# A nanobody against an acidic patch on an Aneurinibacillus protein

A carboxylate on a protein surface is well solvated, and a binder that covers it must replace the water it displaces. This site, on a cytosolic protein from Aneurinibacillus, poses that problem repeatedly: aspartate and glutamate side chains lie among lysines and aromatic rings, across helices, loops and a strand.

Target sequence: MAQHGDWTFLYDNKEETTTRYVSFIGEEARHDIAIIQTQNFYGKSLVLNILTHRMAILGQKDLDEPGYLEEAFNMTEGEANELREFLRLSI

Starting nanobody: QVQLVESGGGLVQPGGSLRLSCAASGFTFSSGRMNWYRQVPGQGLEWVTSISTRDKKYYADSVKGRFTVSRDNPKSTVSLQMNSLKPEDTGVYYCMAKDVFWPGLDHWGQGTQVTVSS

Computed backbone of the complex, before any changes:
């Protein structure tokens, strides 16, 4: 049994990941994101908006779910469509 | 742990109505974005409707005006009222809770059969 100070862990996992940091300017918004490829989400990627600190765990099916990116990232439909198109090619 | 159990399916005539229910447990229901999908014979899995944690509702074009999604957070249920049913609505309807538990897995019920036939 491993001990880590005074904490009791429900889980404590480590993973080496590839993280892509990208900033791009679309017609609707500037997008500053980190994309973390990981095995912890069953083939989905963790996508973080660096400026707003909002994040979501996304696979290709999630990109197609109407309204999801807008709500997860607090974006307009136009802004979300730009991000969606980029992420289809990136995750 | 996370469980979603659909009910309310059955056989109905064209033009009829059914109300599906999805009972959820094993997570903080008010924090879950909820979805209905259907498996139509001869086709793949089709998104039908979503309801956000803030009660915003989204519908596939094929069901707009006929289907209404709702959630009851105190009872941990999501419901789908299906009116003006068509034979094309026949399929197995699945409830899905989006990414409500680490490590971020979508959770699916086992489905309930809806058959629209004369």
């Amino acid at each position: 049994m491993a001990q880590h100070g005074d904490w009791t862990f429900l889980y404590d996992n480590k993973e080496e990941t590839t993280t892509r940091y990208v900033s791009f300017i679309g017609e609707e918004a500037r997008h500053d994101i980190a994309i973390i490829q990981t095995q912890n989400f069953y083939g989905k990627s963790l996508v973080l908006n660096i400026l707003t600190h909002r994040m979501a765990i996304l696979g290709q099916k999630d990109l197609d779910e109407p309204g999801y990116l807008e709500e997860a990232f607090n974006m307009t439909e136009g802004e979300a469509n730009e991000l969606r198109e980029f992420l289809r090619l990136s995750i | 742990q996370v469980q979603l159990v659909e009910s309310g399916g059955g056989l109905v005539q064209p033009g009829g109505s059914l109300r599906l229910s999805c009972a959820a447990s094993g997570f903080t229901f008010s924090s879950g974005r909820m979805n209905w999908y259907r498996q139509v014979p001869g086709q793949g899995l089709e998104w039908v409707t979503s309801i956000s944690t803030r009660d915003k509702k989204y519908y596939a074009d094929s069901v707009k005006g006929r289907f209404t999604v709702s959630r009851d957070n105190p009872k941990s249920t999501v419901s789908l009222q299906m009116n003006s049913l068509k034979p094309e609505d026949t399929g197995v309807y699945y409830c899905m809770a989006k990414d409500v538990f680490w490590p971020g897995l979508d959770h699916w019920g086992q489905g309930t059969q809806v058959t629209v036939s004369s």

Every structure and binding outcome here is computed, and none is measured. Numbering is sequential along each chain and follows no antibody scheme.

At the start, binder R33 forms salt bridges with target E65 and E71, binder K98 with target D62 and E65, and binder D106 with target K44. Binder W47 and Y58 rest on target P66, while CDR3 reaches the target's aromatic residues. Each mutant is made from, and compared with, the best design so far, called the template.

## 1. K98→R

Besides its salt bridges, K98 in CDR3 packs against target E65 and Y68 and lies near the like charge of target K44. The predicted outcome of K98→R is an improvement, and the mutant becomes the template.

Arginine keeps the bridges and the Y68 packing. Binder Y37 and T53 gain hydrogen bonds to target E65 and E71 respectively, while binder W102 and P103 lose aromatic packing. The broad guanidinium group probably spans neighboring carboxylates better than lysine's amine.

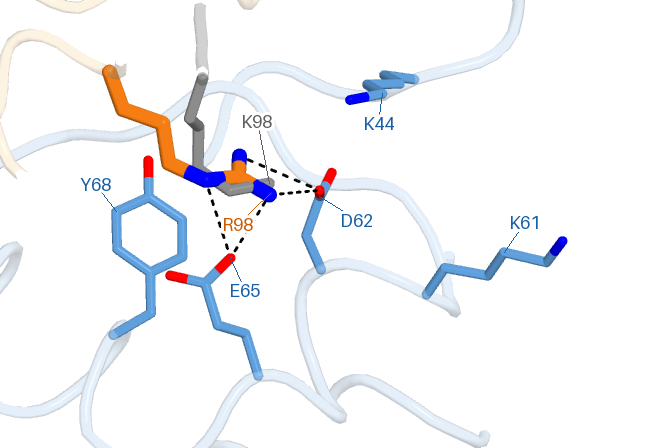
K98→R, old side chain gray and new orange, with target K44, K61, D62, E65 and Y68 in blue. Only one of the repeated predictions is pictured each time, with dashes for its possible hydrogen bonds; only those that persist from model to model count as bonds in the text.

## 2. L105→Y

L105 in CDR3 lies against target F41 and Y42. Calculations indicate that L105→Y is roughly neutral toward complex formation, so the template stands.

Tyrosine retains this packing and hydrogen-bonds to the backbone of target N40. The bond may merely repay the cost of desolvation.

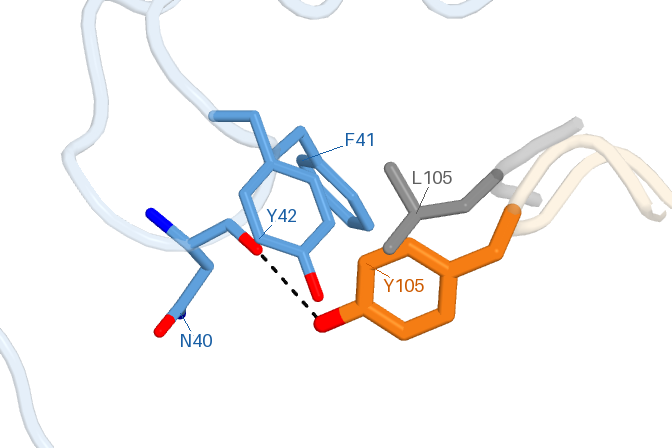
L105→Y beside target N40, F41 and Y42.

## 3. K57→T

K57 in CDR2 has no persistent contact with the target. K57→T is predicted to leave affinity about the same and is not retained.

Threonine finds no partner either, suggesting that this side chain lies outside the interface.

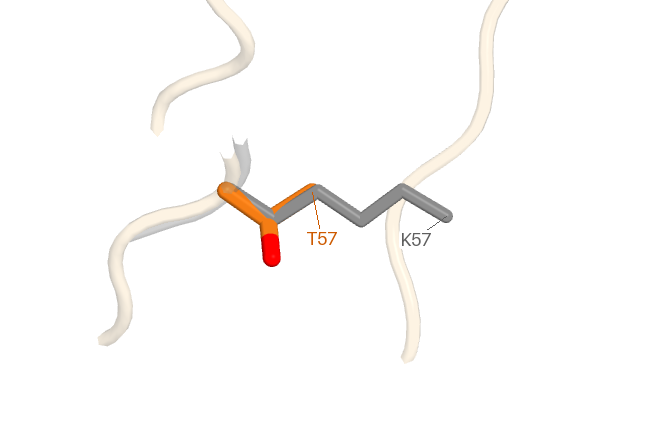
K57→T, with no target residue near enough to draw.

## 4. N35→S/R98→Q/P103→T/G104→R

R98 bridges target D62 and E65, and P103 rests on target M55; N35 and G104 graze target E65 and I57 respectively. What follows in the model is severe impairment, and the template stands.

No reliable pose emerges. Neutralizing R98 is a plausible cause, although replacing proline and glycine could also reshape CDR3.

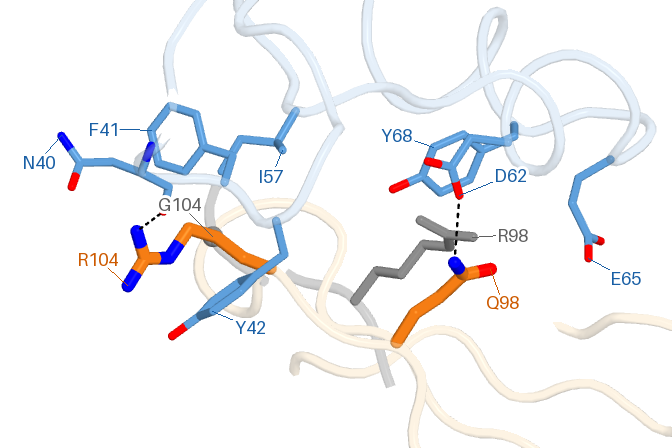
R98→Q and G104→R amid target F41, Y42, I57, D62, E65 and Y68.

## 5. R33→I/T53→A/L105→F/D106→N

R33 in CDR1 pairs with target E65 and E71 and hydrogen-bonds to the target's P66 backbone. T53 hydrogen-bonds to target E71, L105 meets target F41 and Y42, and D106 pairs with target K44. With these mutations, the binder is expected to bind far worse, so they are dropped.

The model cannot place it confidently. Stripping several charged groups of their partners probably explains this, but no single mutation can be blamed.

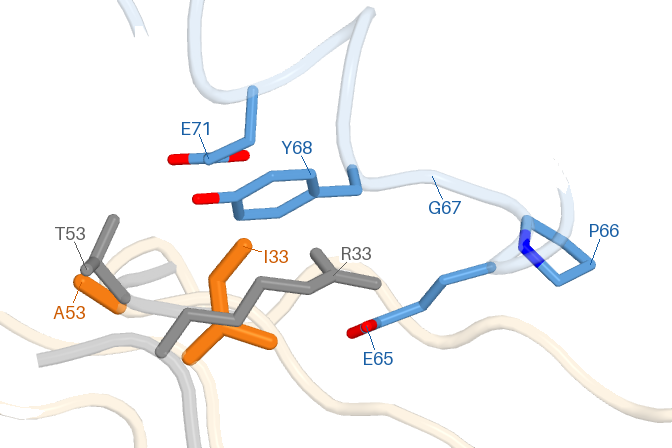
R33→I and T53→A facing target E65, P66, G67, Y68 and E71.

## 6. R33→L/T53→N/R54→E/Y58→K

R33 and T53 converge on target E71, which binder R54 brushes, while Y58 covers target P66 and G67. The predicted effect on binding, judged against the template, is a large reduction, and the mutant is discarded.

Its placement is uncertain. Removing two arginines and adding a carboxylate near E71 likely spoils the charge match.

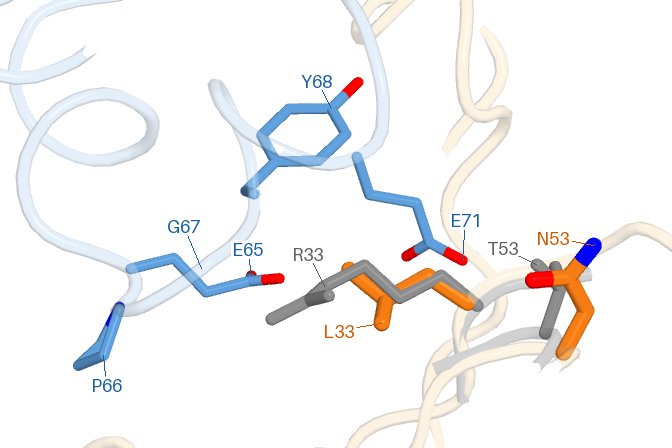
R33→L and T53→N, overlaid on the template's pose, near target E65, P66, Y68 and E71.

## 7. N35→S/S52→M/F101→K/G104→T

N35, S52 and G104 lightly touch target E65, E71 and I57 respectively, and F101 packs against the target's R54. The computed outcome is a steep decline, leaving the template unchanged.

No dependable complex forms, which such light contacts hardly explain. Crowding at position 52 or an altered CDR3 conformation may contribute.

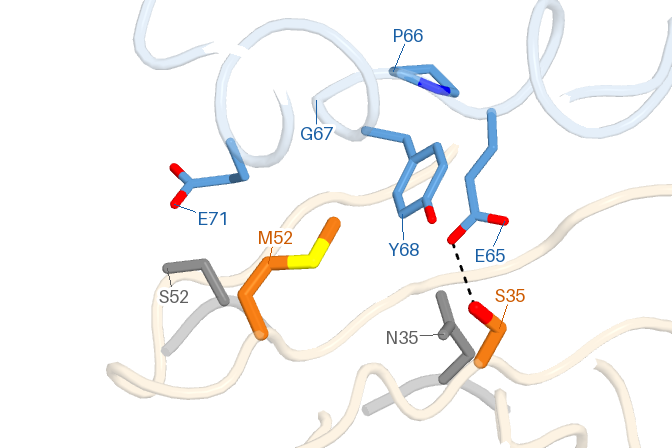
S52→M and N35→S near target E65, P66, Y68 and E71.

## 8. S52→T/W102→R

S52 in CDR2 skims target E71, and W102 in CDR3 has no lasting contact in this template. Calculations indicate that the pair favors complex formation, and the mutant becomes the template.

T52 still only skims E71, while R102 packs on target Y42. Framework residues of the binder gain packing on target K61 and E65, although binder T53 loses its bonds to E71. Trading an idle tryptophan for a cation may suit this acidic target, but neither mutation is tested alone.

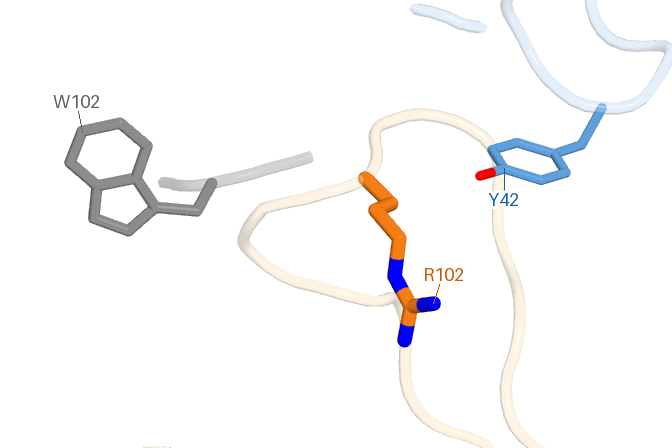
W102→R beside target Y42, with the old binder overlaid on the new pose.

## 9. D106→E

D106 in CDR3 pairs with target K44 and sits near the like charge of target D62. D106→E is predicted to compromise affinity severely, and the template stands.

The mutant has no convincing pose. Charge is conserved, so the contacts offer little explanation; the longer side chain may fit poorly with this version of CDR3.

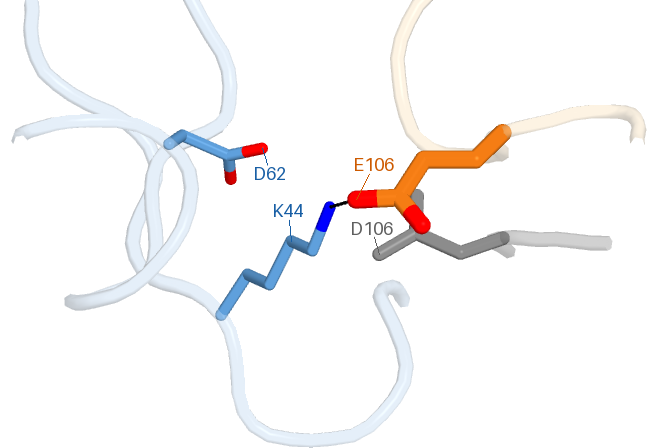
D106→E near target K44 and D62.

## 10. Y58→V/P103→I

Y58 covers target P66 and G67 and hydrogen-bonds to target E71; P103 packs against target F41 and I57. What follows in the model is marked impairment, and both mutations are dropped.

The binding geometry is unresolved. Valine lacks tyrosine's ring and hydroxyl, and isoleucine lacks proline's backbone restraint, so either could be responsible.

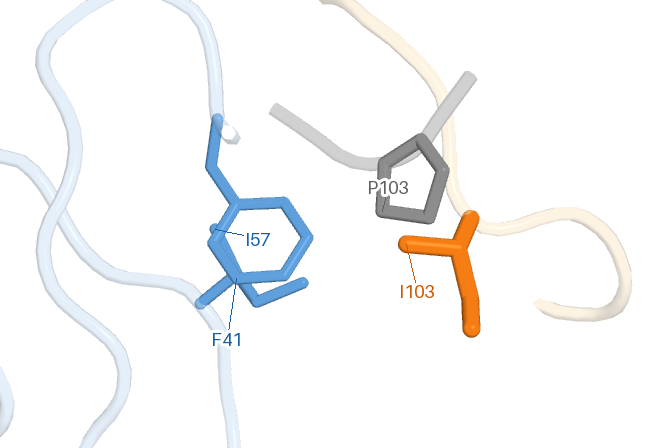
P103→I, overlaid on the template's pose, beside target F41 and I57.

## 11. L105→I

In this template L105 packs on target Y42. If L105→I is made, the binder is expected to bind worse, so leucine stays.

Isoleucine still touches Y42, but binder R102 no longer does. Since tyrosine was tolerated here, branching next to the backbone is a likelier difficulty than bulk.

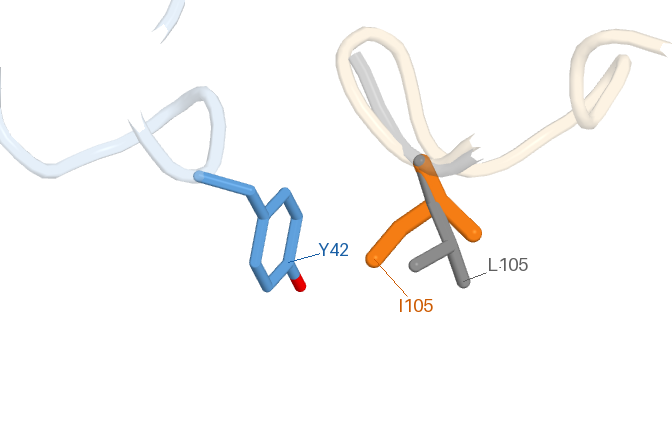
L105→I against target Y42.

## 12. S50→Q/L105→F

S50 in CDR2 grazes target E65, and L105 rests on target Y42. The predicted effect on binding is a large reduction, and the template stands.

No trustworthy pose appears. The earlier tolerance of tyrosine at 105 casts suspicion on glutamine, which may crowd E65, but this remains an inference.

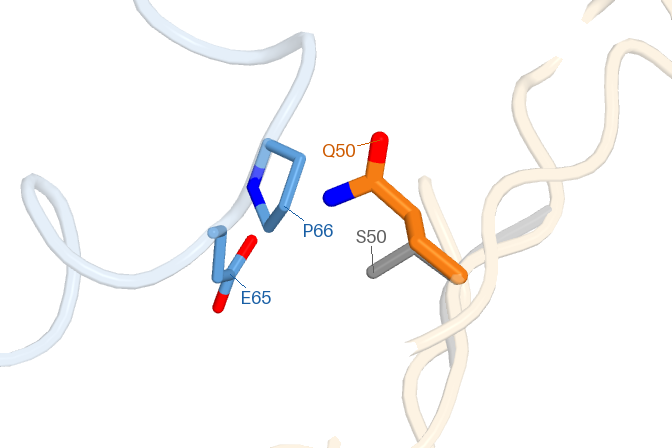
S50→Q, overlaid on the template's pose, near target E65 and P66.

## 13. G32→S/K57→I/V100→M/R102→N

Of these residues only R102 steadily touches the target, at Y42. The computed outcome is a decline, and the mutant is set aside.

M100 packs against target Y68, E71 and A72, while S32, I57 and N102 of the binder make no stable contact. Binder Y58 loses its bond to target E71, and some framework packing goes. Losing R102 or the flexibility of G32 may outweigh the new packing.

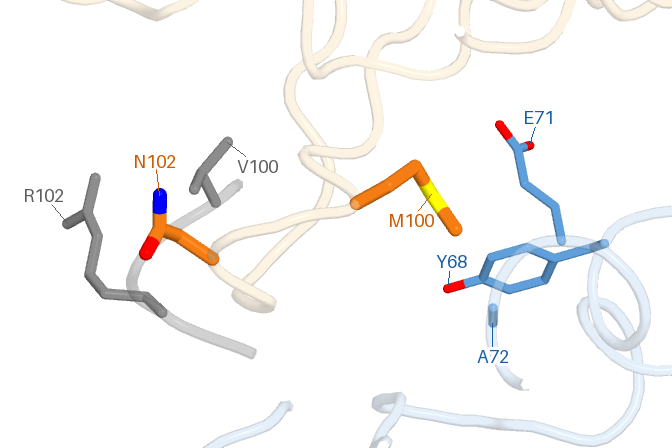
V100→M and R102→N with target Y68, E71 and A72, the old binder overlaid on the new pose.

## 14. K56→I/V100→M/F101→V/D106→E

K56 brushes target E71, V100 and F101 have no steady partners, and D106 pairs with target K44. Calculations indicate that this combination favors complex formation, and it becomes the template.

M100 again covers target Y68, E71 and A72, and E106 keeps the K44 bridge; binder I56 and V101 make no sustained contact. Binder R33 adds a hydrogen bond to the target's G67 backbone, while binder Y58 loses its bond to E71. Methionine's reach plausibly helps, yet it also appeared in a weaker mutant. Glutamate at 106, unfavorable alone, evidently depends on its surroundings.

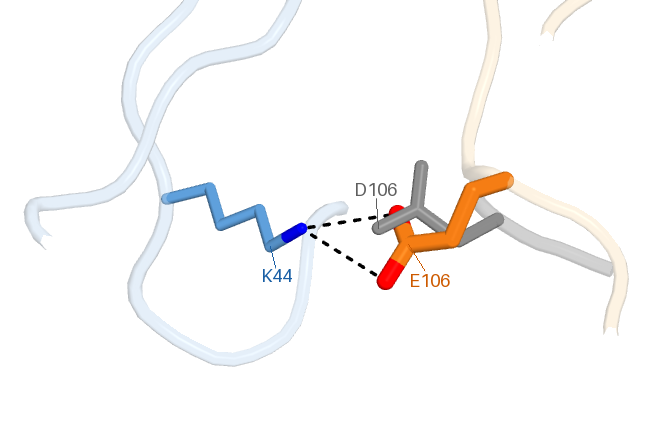
D106→E beside target K44, with the old binder overlaid on the new pose.

## 15. R33→L/T53→R/Y58→R/L105→M

R33 and T53 engage target E71, with R33 also bridging target E65. Y58 covers target P66 and G67, and L105 meets target F41 and Y42. These mutations are predicted to compromise affinity greatly and are dropped.

The model settles on no pose. Arginines added elsewhere do not rescue a mutant lacking R33, suggesting that placement matters more than net charge.

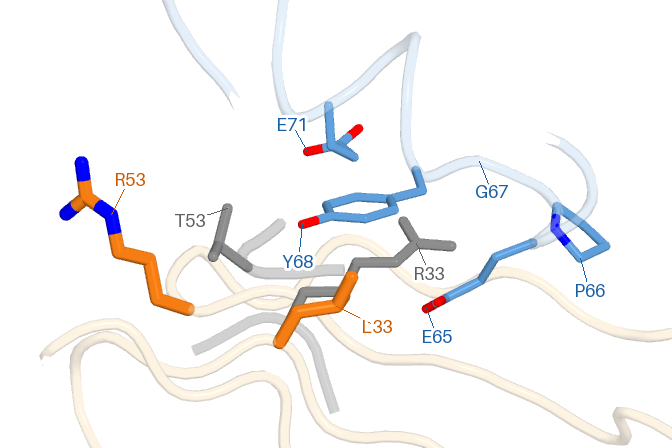
R33→L and T53→R facing target E65, P66, G67, Y68 and E71.

## 16. N35→R

N35 in CDR1 just reaches target E65. What follows from N35→R in the model is severe impairment, so asparagine stays.

No credible pose remains. Binder R33 and R98 already serve E65, and another long cation probably lacks room.

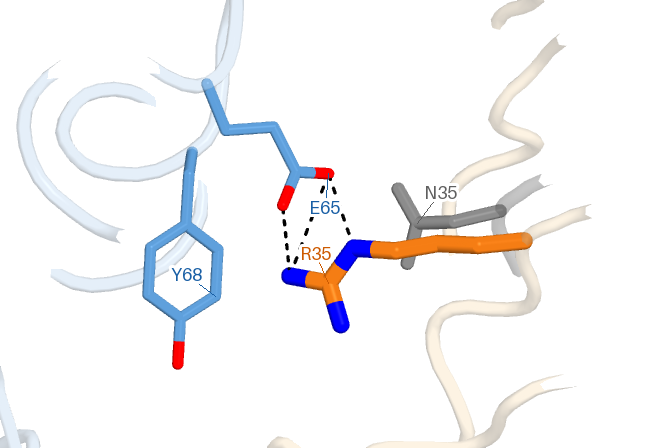
N35→R near target E65 and Y68.

## 17. R98→D

R98 bridges target D62 and E65 and packs on target Y68. If R98→D is made, the binder is expected to bind far worse, and the template stands.

The pose shifts, and aspartate only grazes target K44 and Y68. Binder R33 loses its hydrogen bonds to the target backbone. Reversing the charge presumably turns attraction to D62 and E65 into repulsion.

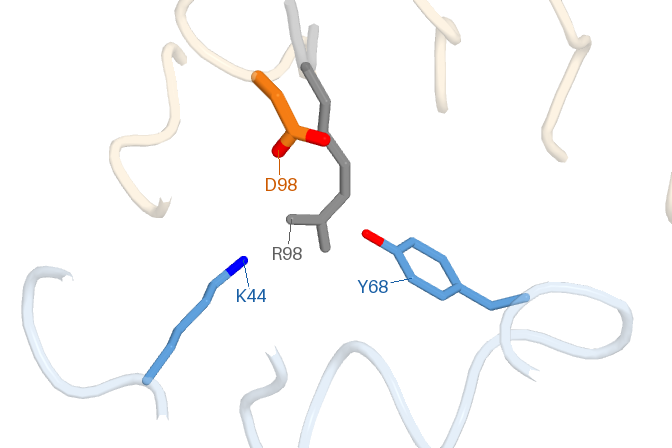
R98→D near target K44 and Y68, with the old binder overlaid on the new pose.

## The resulting design

Mutant 14 is the best overall, carrying S52→T/K56→I/K98→R/V100→M/F101→V/W102→R/D106→E. Its modelled interface is confident, and it is predicted to bind far better than the starting nanobody.

Final sequence: QVQLVESGGGLVQPGGSLRLSCAASGFTFSSGRMNWYRQVPGQGLEWVTSITTRDIKYYADSVKGRFTVSRDNPKSTVSLQMNSLKPEDTGVYYCMARDMVRPGLEHWGQGTQVTVSS

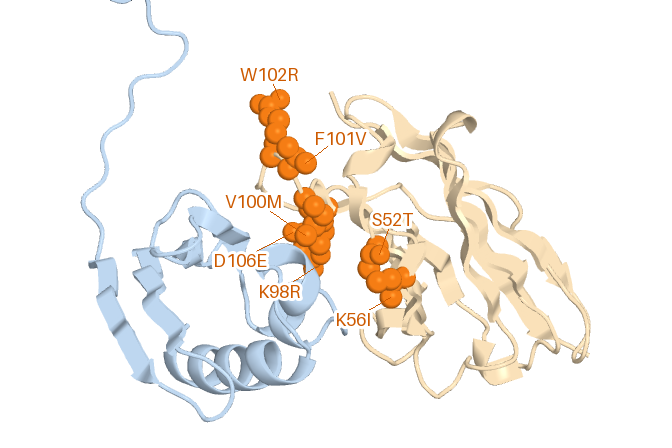
The final complex, target pale blue and binder pale orange, with side chains that differ from the start as orange spheres.

## What this target wants

The predictions favor well-placed arginines against the target's acids: binder R98 between D62 and E65, and binder R33 between E65 and E71. The evidence is direct for position 98, whereas R33 is only replaced alongside other residues. Binder Y37 and T53 add hydrogen bonds, and an acid at 106 pairs with target K44, its preferred length depending on context.

Packing surrounds this polar core. The favored design sets W47 and Y58 on target P66, M100 on the target helix at Y68 and A72, P103 on target M55, and L105 on target F41 and Y42. Tyrosine at 105 does about as well in the template tested.

The predictions disfavor an acid at 98, arginine at 35 and isoleucine at 105, and they caution against combinations that remove R33, Y58 or P103. An added contact or charge is no guarantee of better predicted binding; it must fit the network already in place.